Our target is a glutaredoxin domain-containing protein from saccharomyceta: MVSQATIEKVKTMIGEKPVFVAAKSYCPHCRATRETLFEEYNLPREKALVLELDLMTDGAEIQEALAEITHQDTVPNIFIYGQHVGGNSDLQALKKDGQLKEMLDPVCQ

And here is our starting minibinder, 72 residues long: MSFAERFEAEVRRFARRNGVSPRLFFIYVNLYRRGVLGEREALRRFRRFARRFLREIRENGPSPAAALLLPQ

Co-folded model of the target and the binder:
Amino acid sequence: MVSQATIEKVKTMIGEKPVFVAAKSYCPHCRATRETLFEEYNLPREKALVLELDLMTDGAEIQEALAEITHQDTVPNIFIYGQHVGGNSDLQALKKDGQLKEMLDPVCQ
Amino acid sequence: MSFAERFEAEVRRFARRNGVSPRLFFIYVNLYRRGVLGEREALRRFRRFARRFLREIRENGPSPAAALLLPQ
């Protein structure tokens, strides 16, 4: 069971920057998310907080906290301006719909 | 009531009226709250997204993006 202190820490991280992604370093869906944000949309790296959970000693605790907050226990786990988007398929759906550009272009230029 | 509170209330009212989650629409409230967009531009983008969402559901059925707005 994840502590309330960890949950509050994670909520703080979610709100710190325009984009938050919980990821794992060699996950193909996580790679697709990073490519969309940083290569396709040219999101500046300083506008995002990307946690590579597999490379962090508290990664499992963070993932459990995210599951408590969102009911999503998978990666990538994506938030934009503090709001839960979901995983890579959800991000790609927003891209296809044209909404992702509307959400991100104020901080990509 | 502040603009931010009125904007948030408008988003919640829209979501309730249409049976959708306000979650993704709150992105536009947050664009305003974080100082990224002014009042007029944040409202404009919210209203564009809301209109496009409703039109697409009526004409073409739920898209994958629109499914994110439906209740679980």

The site includes a stretch of target strand and loop from I80 to V85, which faces the binder's second helix. Beside it lies a largely helical surface, where the target's acidic D90, D97, E102 and D105 mingle with Q99 and the nonpolar L94, M103 and P106. Every structure and effect we discuss is computed rather than measured.

## Step 1: Position 34

With R34->H installed, the design is predicted to be a far superior binder. On helix 2, arginine hydrogen-bonds to the backbone of target G15 and K17. Histidine gives up those bonds but stays against target Y81. Binder V36 now meets that ring too, and binder Y28 settles against target E102 and M103. Perhaps the shorter side chain allows closer seating. This becomes the current lead.

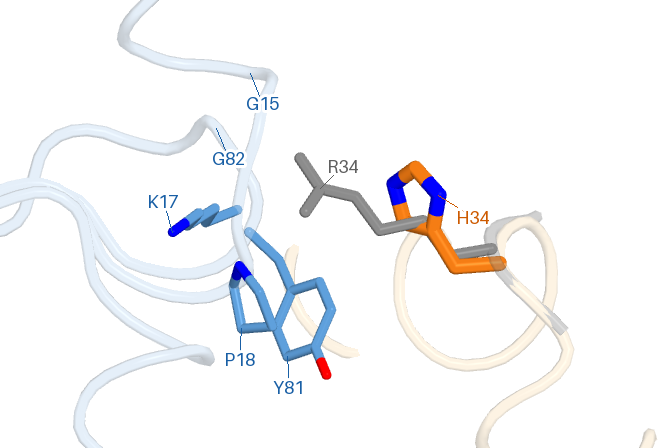
R34->H, with the old side chain gray, the new one orange, and target residues including G15, K17 and Y81 blue. Here and below, any dashes link polar atoms that lie close in one sampled model; the text counts only contacts that most of the models share.

## Step 2: Position 53

We change the binder by F53->M, and predicted binding is enhanced. On helix 3, phenylalanine has no lasting target contact, and methionine only grazes target D97. The benefit may be indirect, since binder R52 trades a hydrogen bond to the target's D97 backbone for one to Q99. We keep the swap.

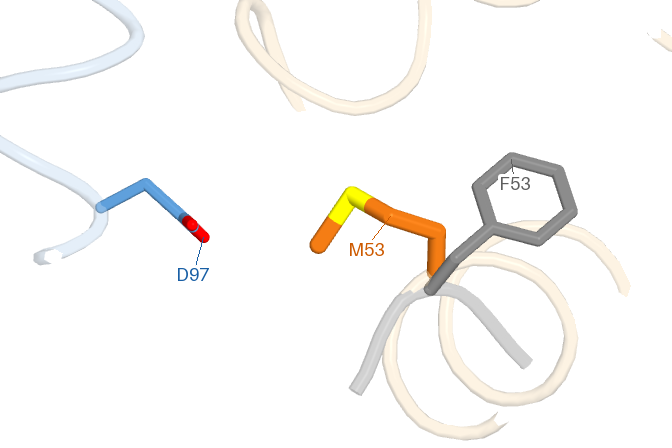
F53->M beside target D97.

## Step 3: Position 36

For the V36->H variant, binding probably stays about the same. The loop valine rests against target Y81 and P106, while histidine hydrogen-bonds to Y81 and exchanges P106 for V107. Binder I27 loses touch with target Y81, so gains and losses may cancel. Valine stays.

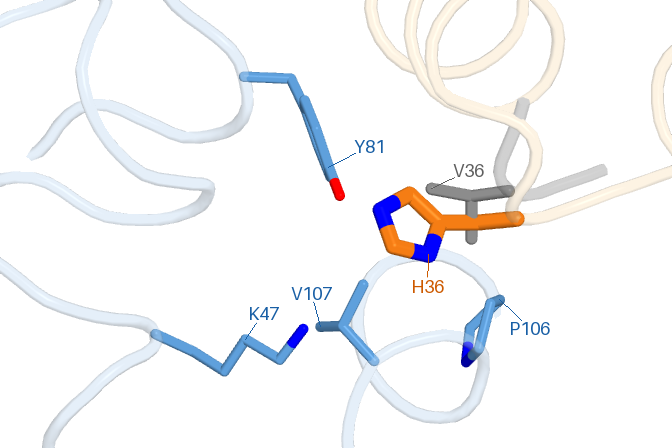
V36->H with target Y81, P106 and V107.

## Step 4: Position 49

Next is F49->Q: a large predicted regression from the current lead. Phenylalanine on helix 3 lies against target Q99. With glutamine, the binder cannot be placed reliably, so we have no new contacts to compare. The nonpolar ring may support this part of the interface.

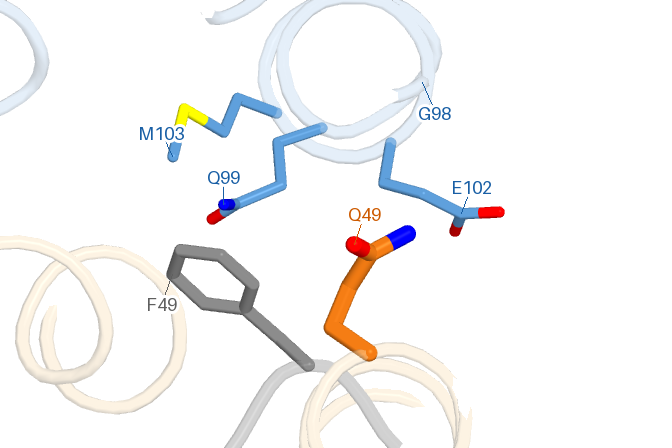
F49->Q with target Q99, E102 and M103.

## Step 5: Position 65

With A65->N in place, we expect an inferior binder. On helix 4, alanine touches target D97, whereas asparagine touches target A93. Farther off, binder L31 loses target P106. The larger, polar side chain may nudge the binder out of position.

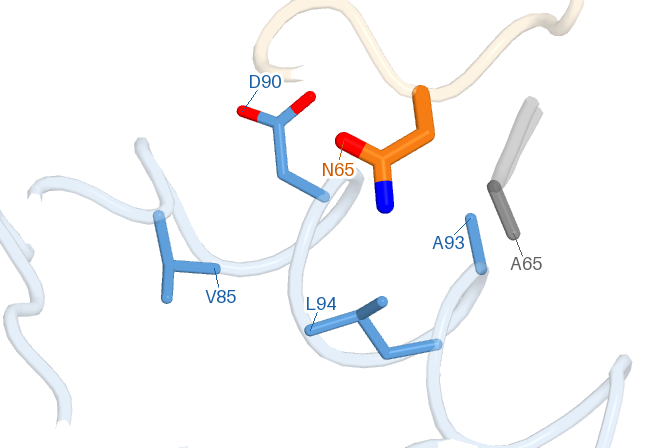
A65->N near target D90, A93 and L94, with the old binder superimposed on the new pose.

## Step 6: Position 28

The swap is Y28->F, and what follows for modelled binding is impairment. This helix 2 ring still lies against target E102 and M103, but without its hydroxyl it cannot hydrogen-bond to target Q99. That suggests the polar tip contributes.

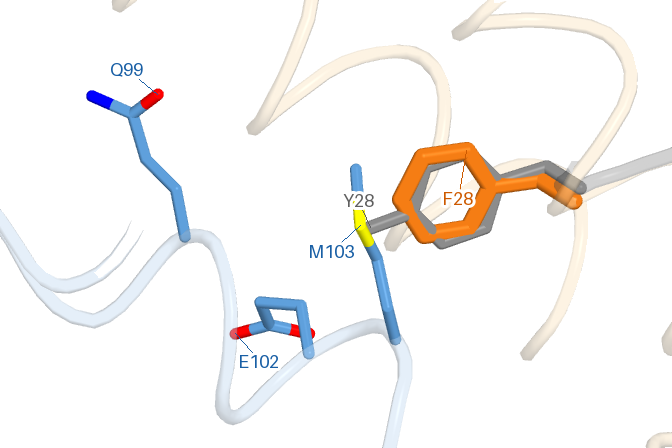
Y28->F with target Q99, E102 and M103.

## Step 7: Position 53

With M53->E, binding probably persists much as before. Glutamate replaces a glancing contact with a negative charge near target D97, while binder E56 ceases to crowd that aspartate, perhaps offsetting the repulsion. Notice that binder R52 loses its bond to target Q99 at no clear net cost, so that bond alone is an uncertain explanation for step 2. We retain methionine.

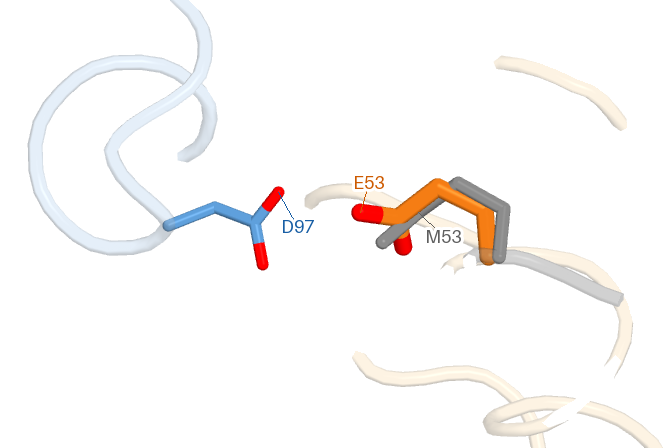
M53->E beside target D97.

## Step 8: Position 68

Now L68->A: a predicted setback against the current lead. Leucine on helix 4 reaches target D90 and L94. Alanine holds neither, and binder A65 also loses target D97. A methyl group seems too short to secure this helix.

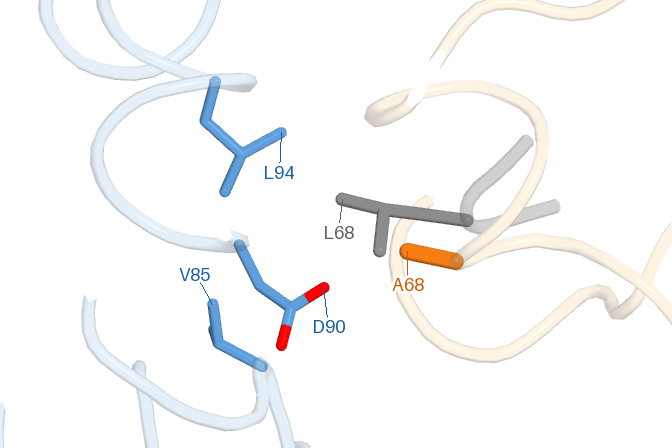
L68->A with target V85, D90 and L94.

## Step 9: Position 68

Install L68->V, and the binder is expected to prove weaker. Valine keeps target D90 but misses L94. Binder L24 picks up that target leucine, apparently without making up the loss. Both shorter side chains point to the value of leucine's reach.

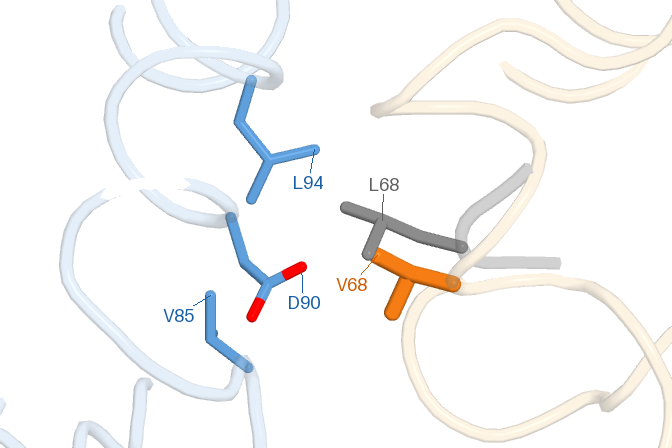
L68->V with target V85, D90 and L94.

## Step 10: Position 45

We make R45->N, and predicted binding is severely impaired. Arginine on helix 3 holds target E102 through both a salt bridge and a backbone hydrogen bond. Asparagine merely rests against it, and binder L24 loses target V85. Although binder Y28 gains a hydrogen bond to target E102, this acidic patch seems to need a long, positive partner.

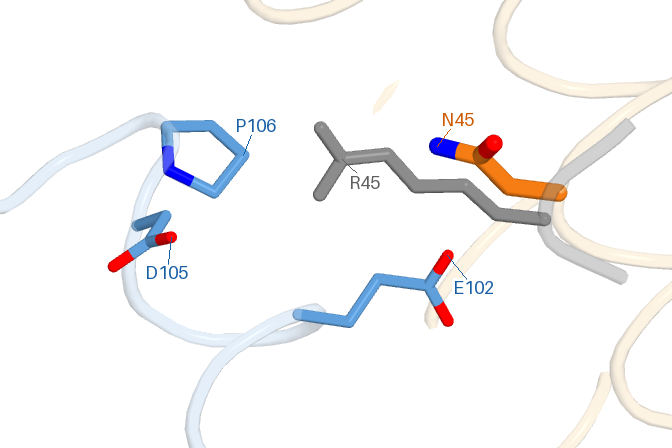
R45->N with target E102, D105 and P106.

## Step 11: Position 28

For the Y28->L variant, binding probably deteriorates sharply. Tyrosine engages target Q99, E102 and M103, and leucine maintains none of these contacts. Phenylalanine keeps the packing and costs less, so the ring appears to matter in addition to the hydroxyl.

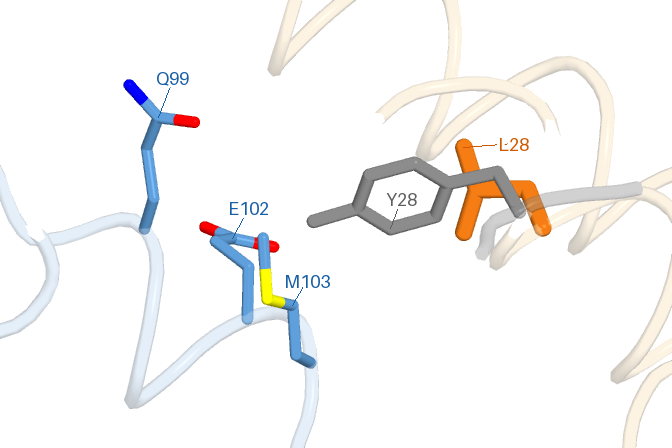
Y28->L with target Q99, E102 and M103.

## Step 12: Position 26

Take F26->L: essentially no predicted change from the current lead. Either side chain leans from helix 2 onto target Q83, so this contact seems not to require a ring. Phenylalanine stays.

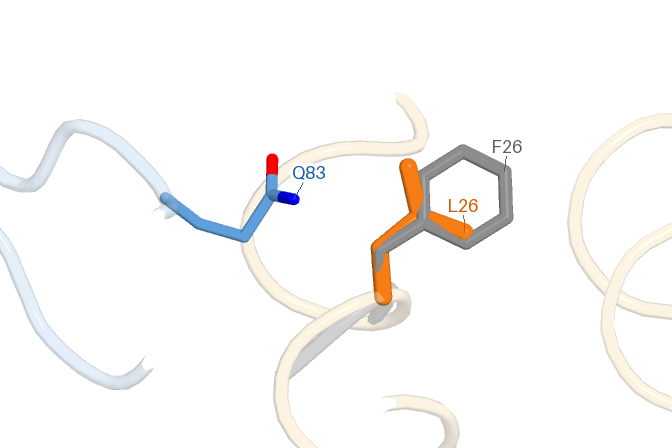
F26->L beside target Q83.

## Step 13: Position 7

With F7->L installed, the prediction is a poorer binder. Neither residue on helix 1 makes lasting contact with the target, so direct contacts don't explain it. Binder L31 does lose target P106, possibly through altered packing inside the binder.

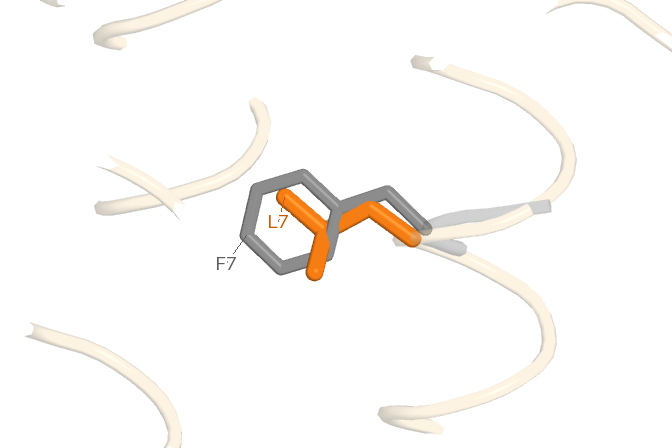
F7->L, with no target residue near enough to show.

## Step 14: Position 28

The binder receives Y28->K, and a large loss of predicted binding follows. No dependable arrangement of the complex emerges. We can only infer that a flexible, charged chain is a poor substitute for a ring lying against target M103.

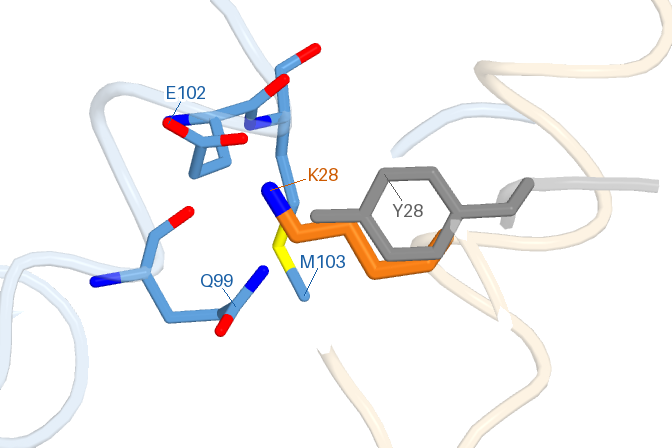
Y28->K with target Q99, E102 and M103, the variant superimposed on the earlier pose.

## Step 15: Position 24

For L24->F, binding probably worsens greatly. Leucine on helix 2 touches target V85, and phenylalanine adds target L94. Yet binder R45 and R52 lose their salt bridges to target E102 and D97, respectively, and binder R23 stops packing against target H84. The bulkier ring may disturb the wider fit.

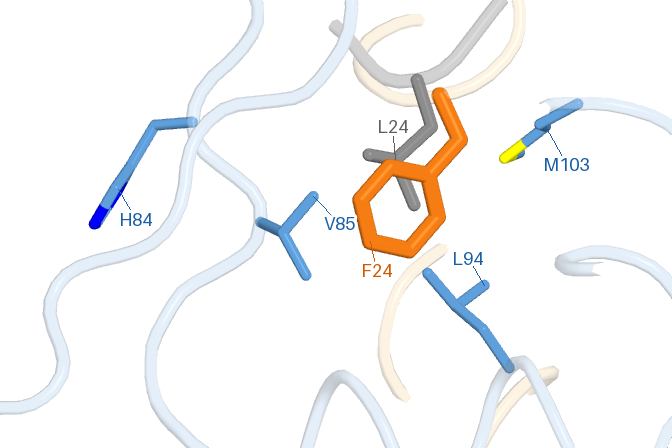
L24->F with target H84, V85, L94 and M103.

## Step 16: Position 49

Consider F49->G: a steep predicted decline from the current lead. Glycine scarcely reaches target Q99, and binder R52 loses its salt bridge to target D97 and its hydrogen bond to Q99. Glycine may also loosen the helix, but removal of the ring is what it shares with the glutamine swap.

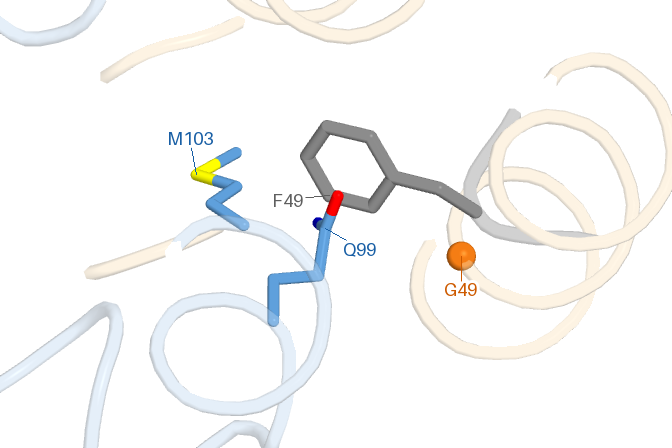
F49->G with target Q99 and M103.

## Step 17: Position 31

With L31->M in place, we expect a superior binder. Methionine on helix 2 preserves leucine's contacts with target Y81 and P106 and adds M103. Its longer, flexible chain plausibly fits this nonpolar patch more fully. This becomes the current lead.

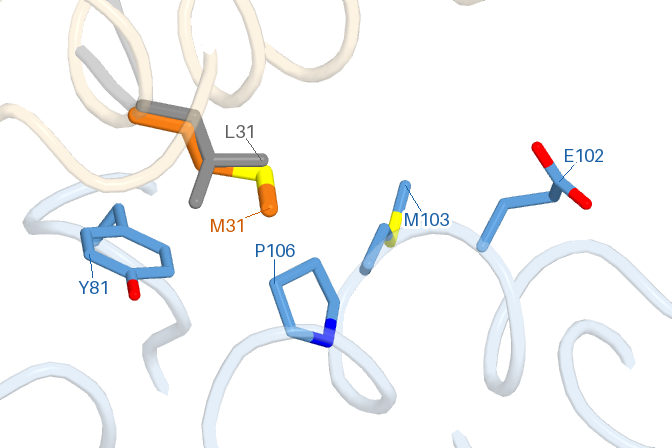
L31->M with target Y81, M103 and P106.

## Step 18: Position 24

We apply L24->F to the updated lead, and predicted binding is again badly impaired. This time the ring only brushes leucine's partner, target V85. Binder R23 and I27 lose packing with target H84 and I80, and binder R45 loses its salt bridge to target D105. In both backgrounds, extra bulk seems disruptive.

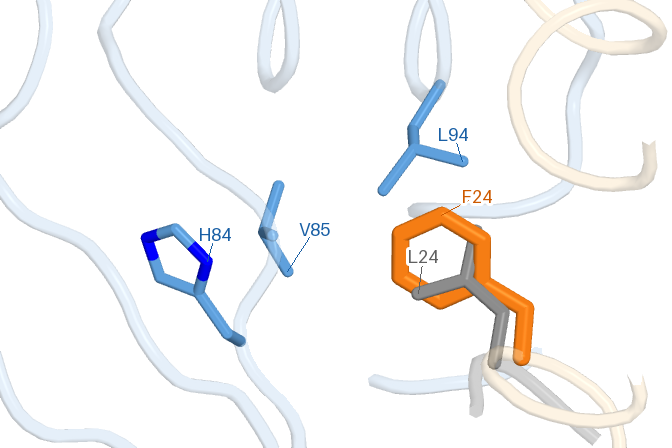
L24->F with target H84, V85 and L94.

## What the predictions favor

The best design carries L31->M/R34->H/F53->M and is predicted to bind far better than the start: MSFAERFEAEVRRFARRNGVSPRLFFIYVNMYRHGVLGEREALRRFRRFARRMLREIRENGPSPAAALLLPQ

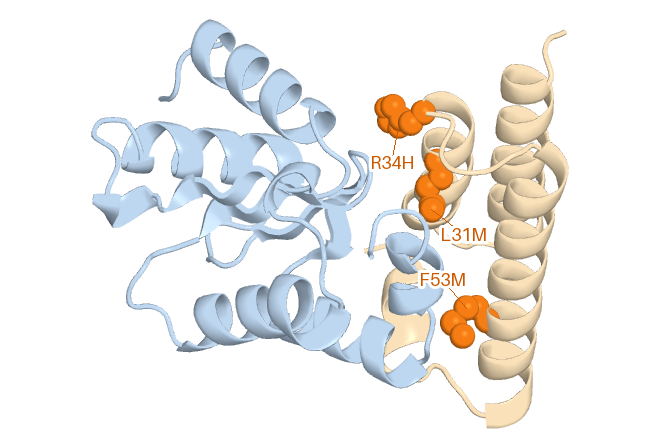
The final complex, with the target pale blue, the binder pale orange, and side chains that differ from the start as orange spheres.

On binder helix 2, the predictions favor close, well-sized packing: leucine at 24 against target V85, methionine at 31 across target Y81, M103 and P106, and histidine over arginine at 34. Position 28 does best with tyrosine, which supplies both a ring and a hydrogen bond to target Q99.

On helix 3, they favor arginine at 45 facing the target's acidic E102 and D105, and phenylalanine at 49 against target Q99. At binder position 53, methionine beats phenylalanine, and glutamate does about as well. Helix 4 prefers a small alanine at 65 and leucine's reach at 68. Binder positions 26 and 36 each tolerate the one alternative tried.

The predictions argue against removing the binder's rings at 7, 28 or 49, enlarging 24 or 65, shortening 68, or giving up the long, charged side chain at 45. Judge each swap across the whole interface, because one added contact can come with several lost elsewhere.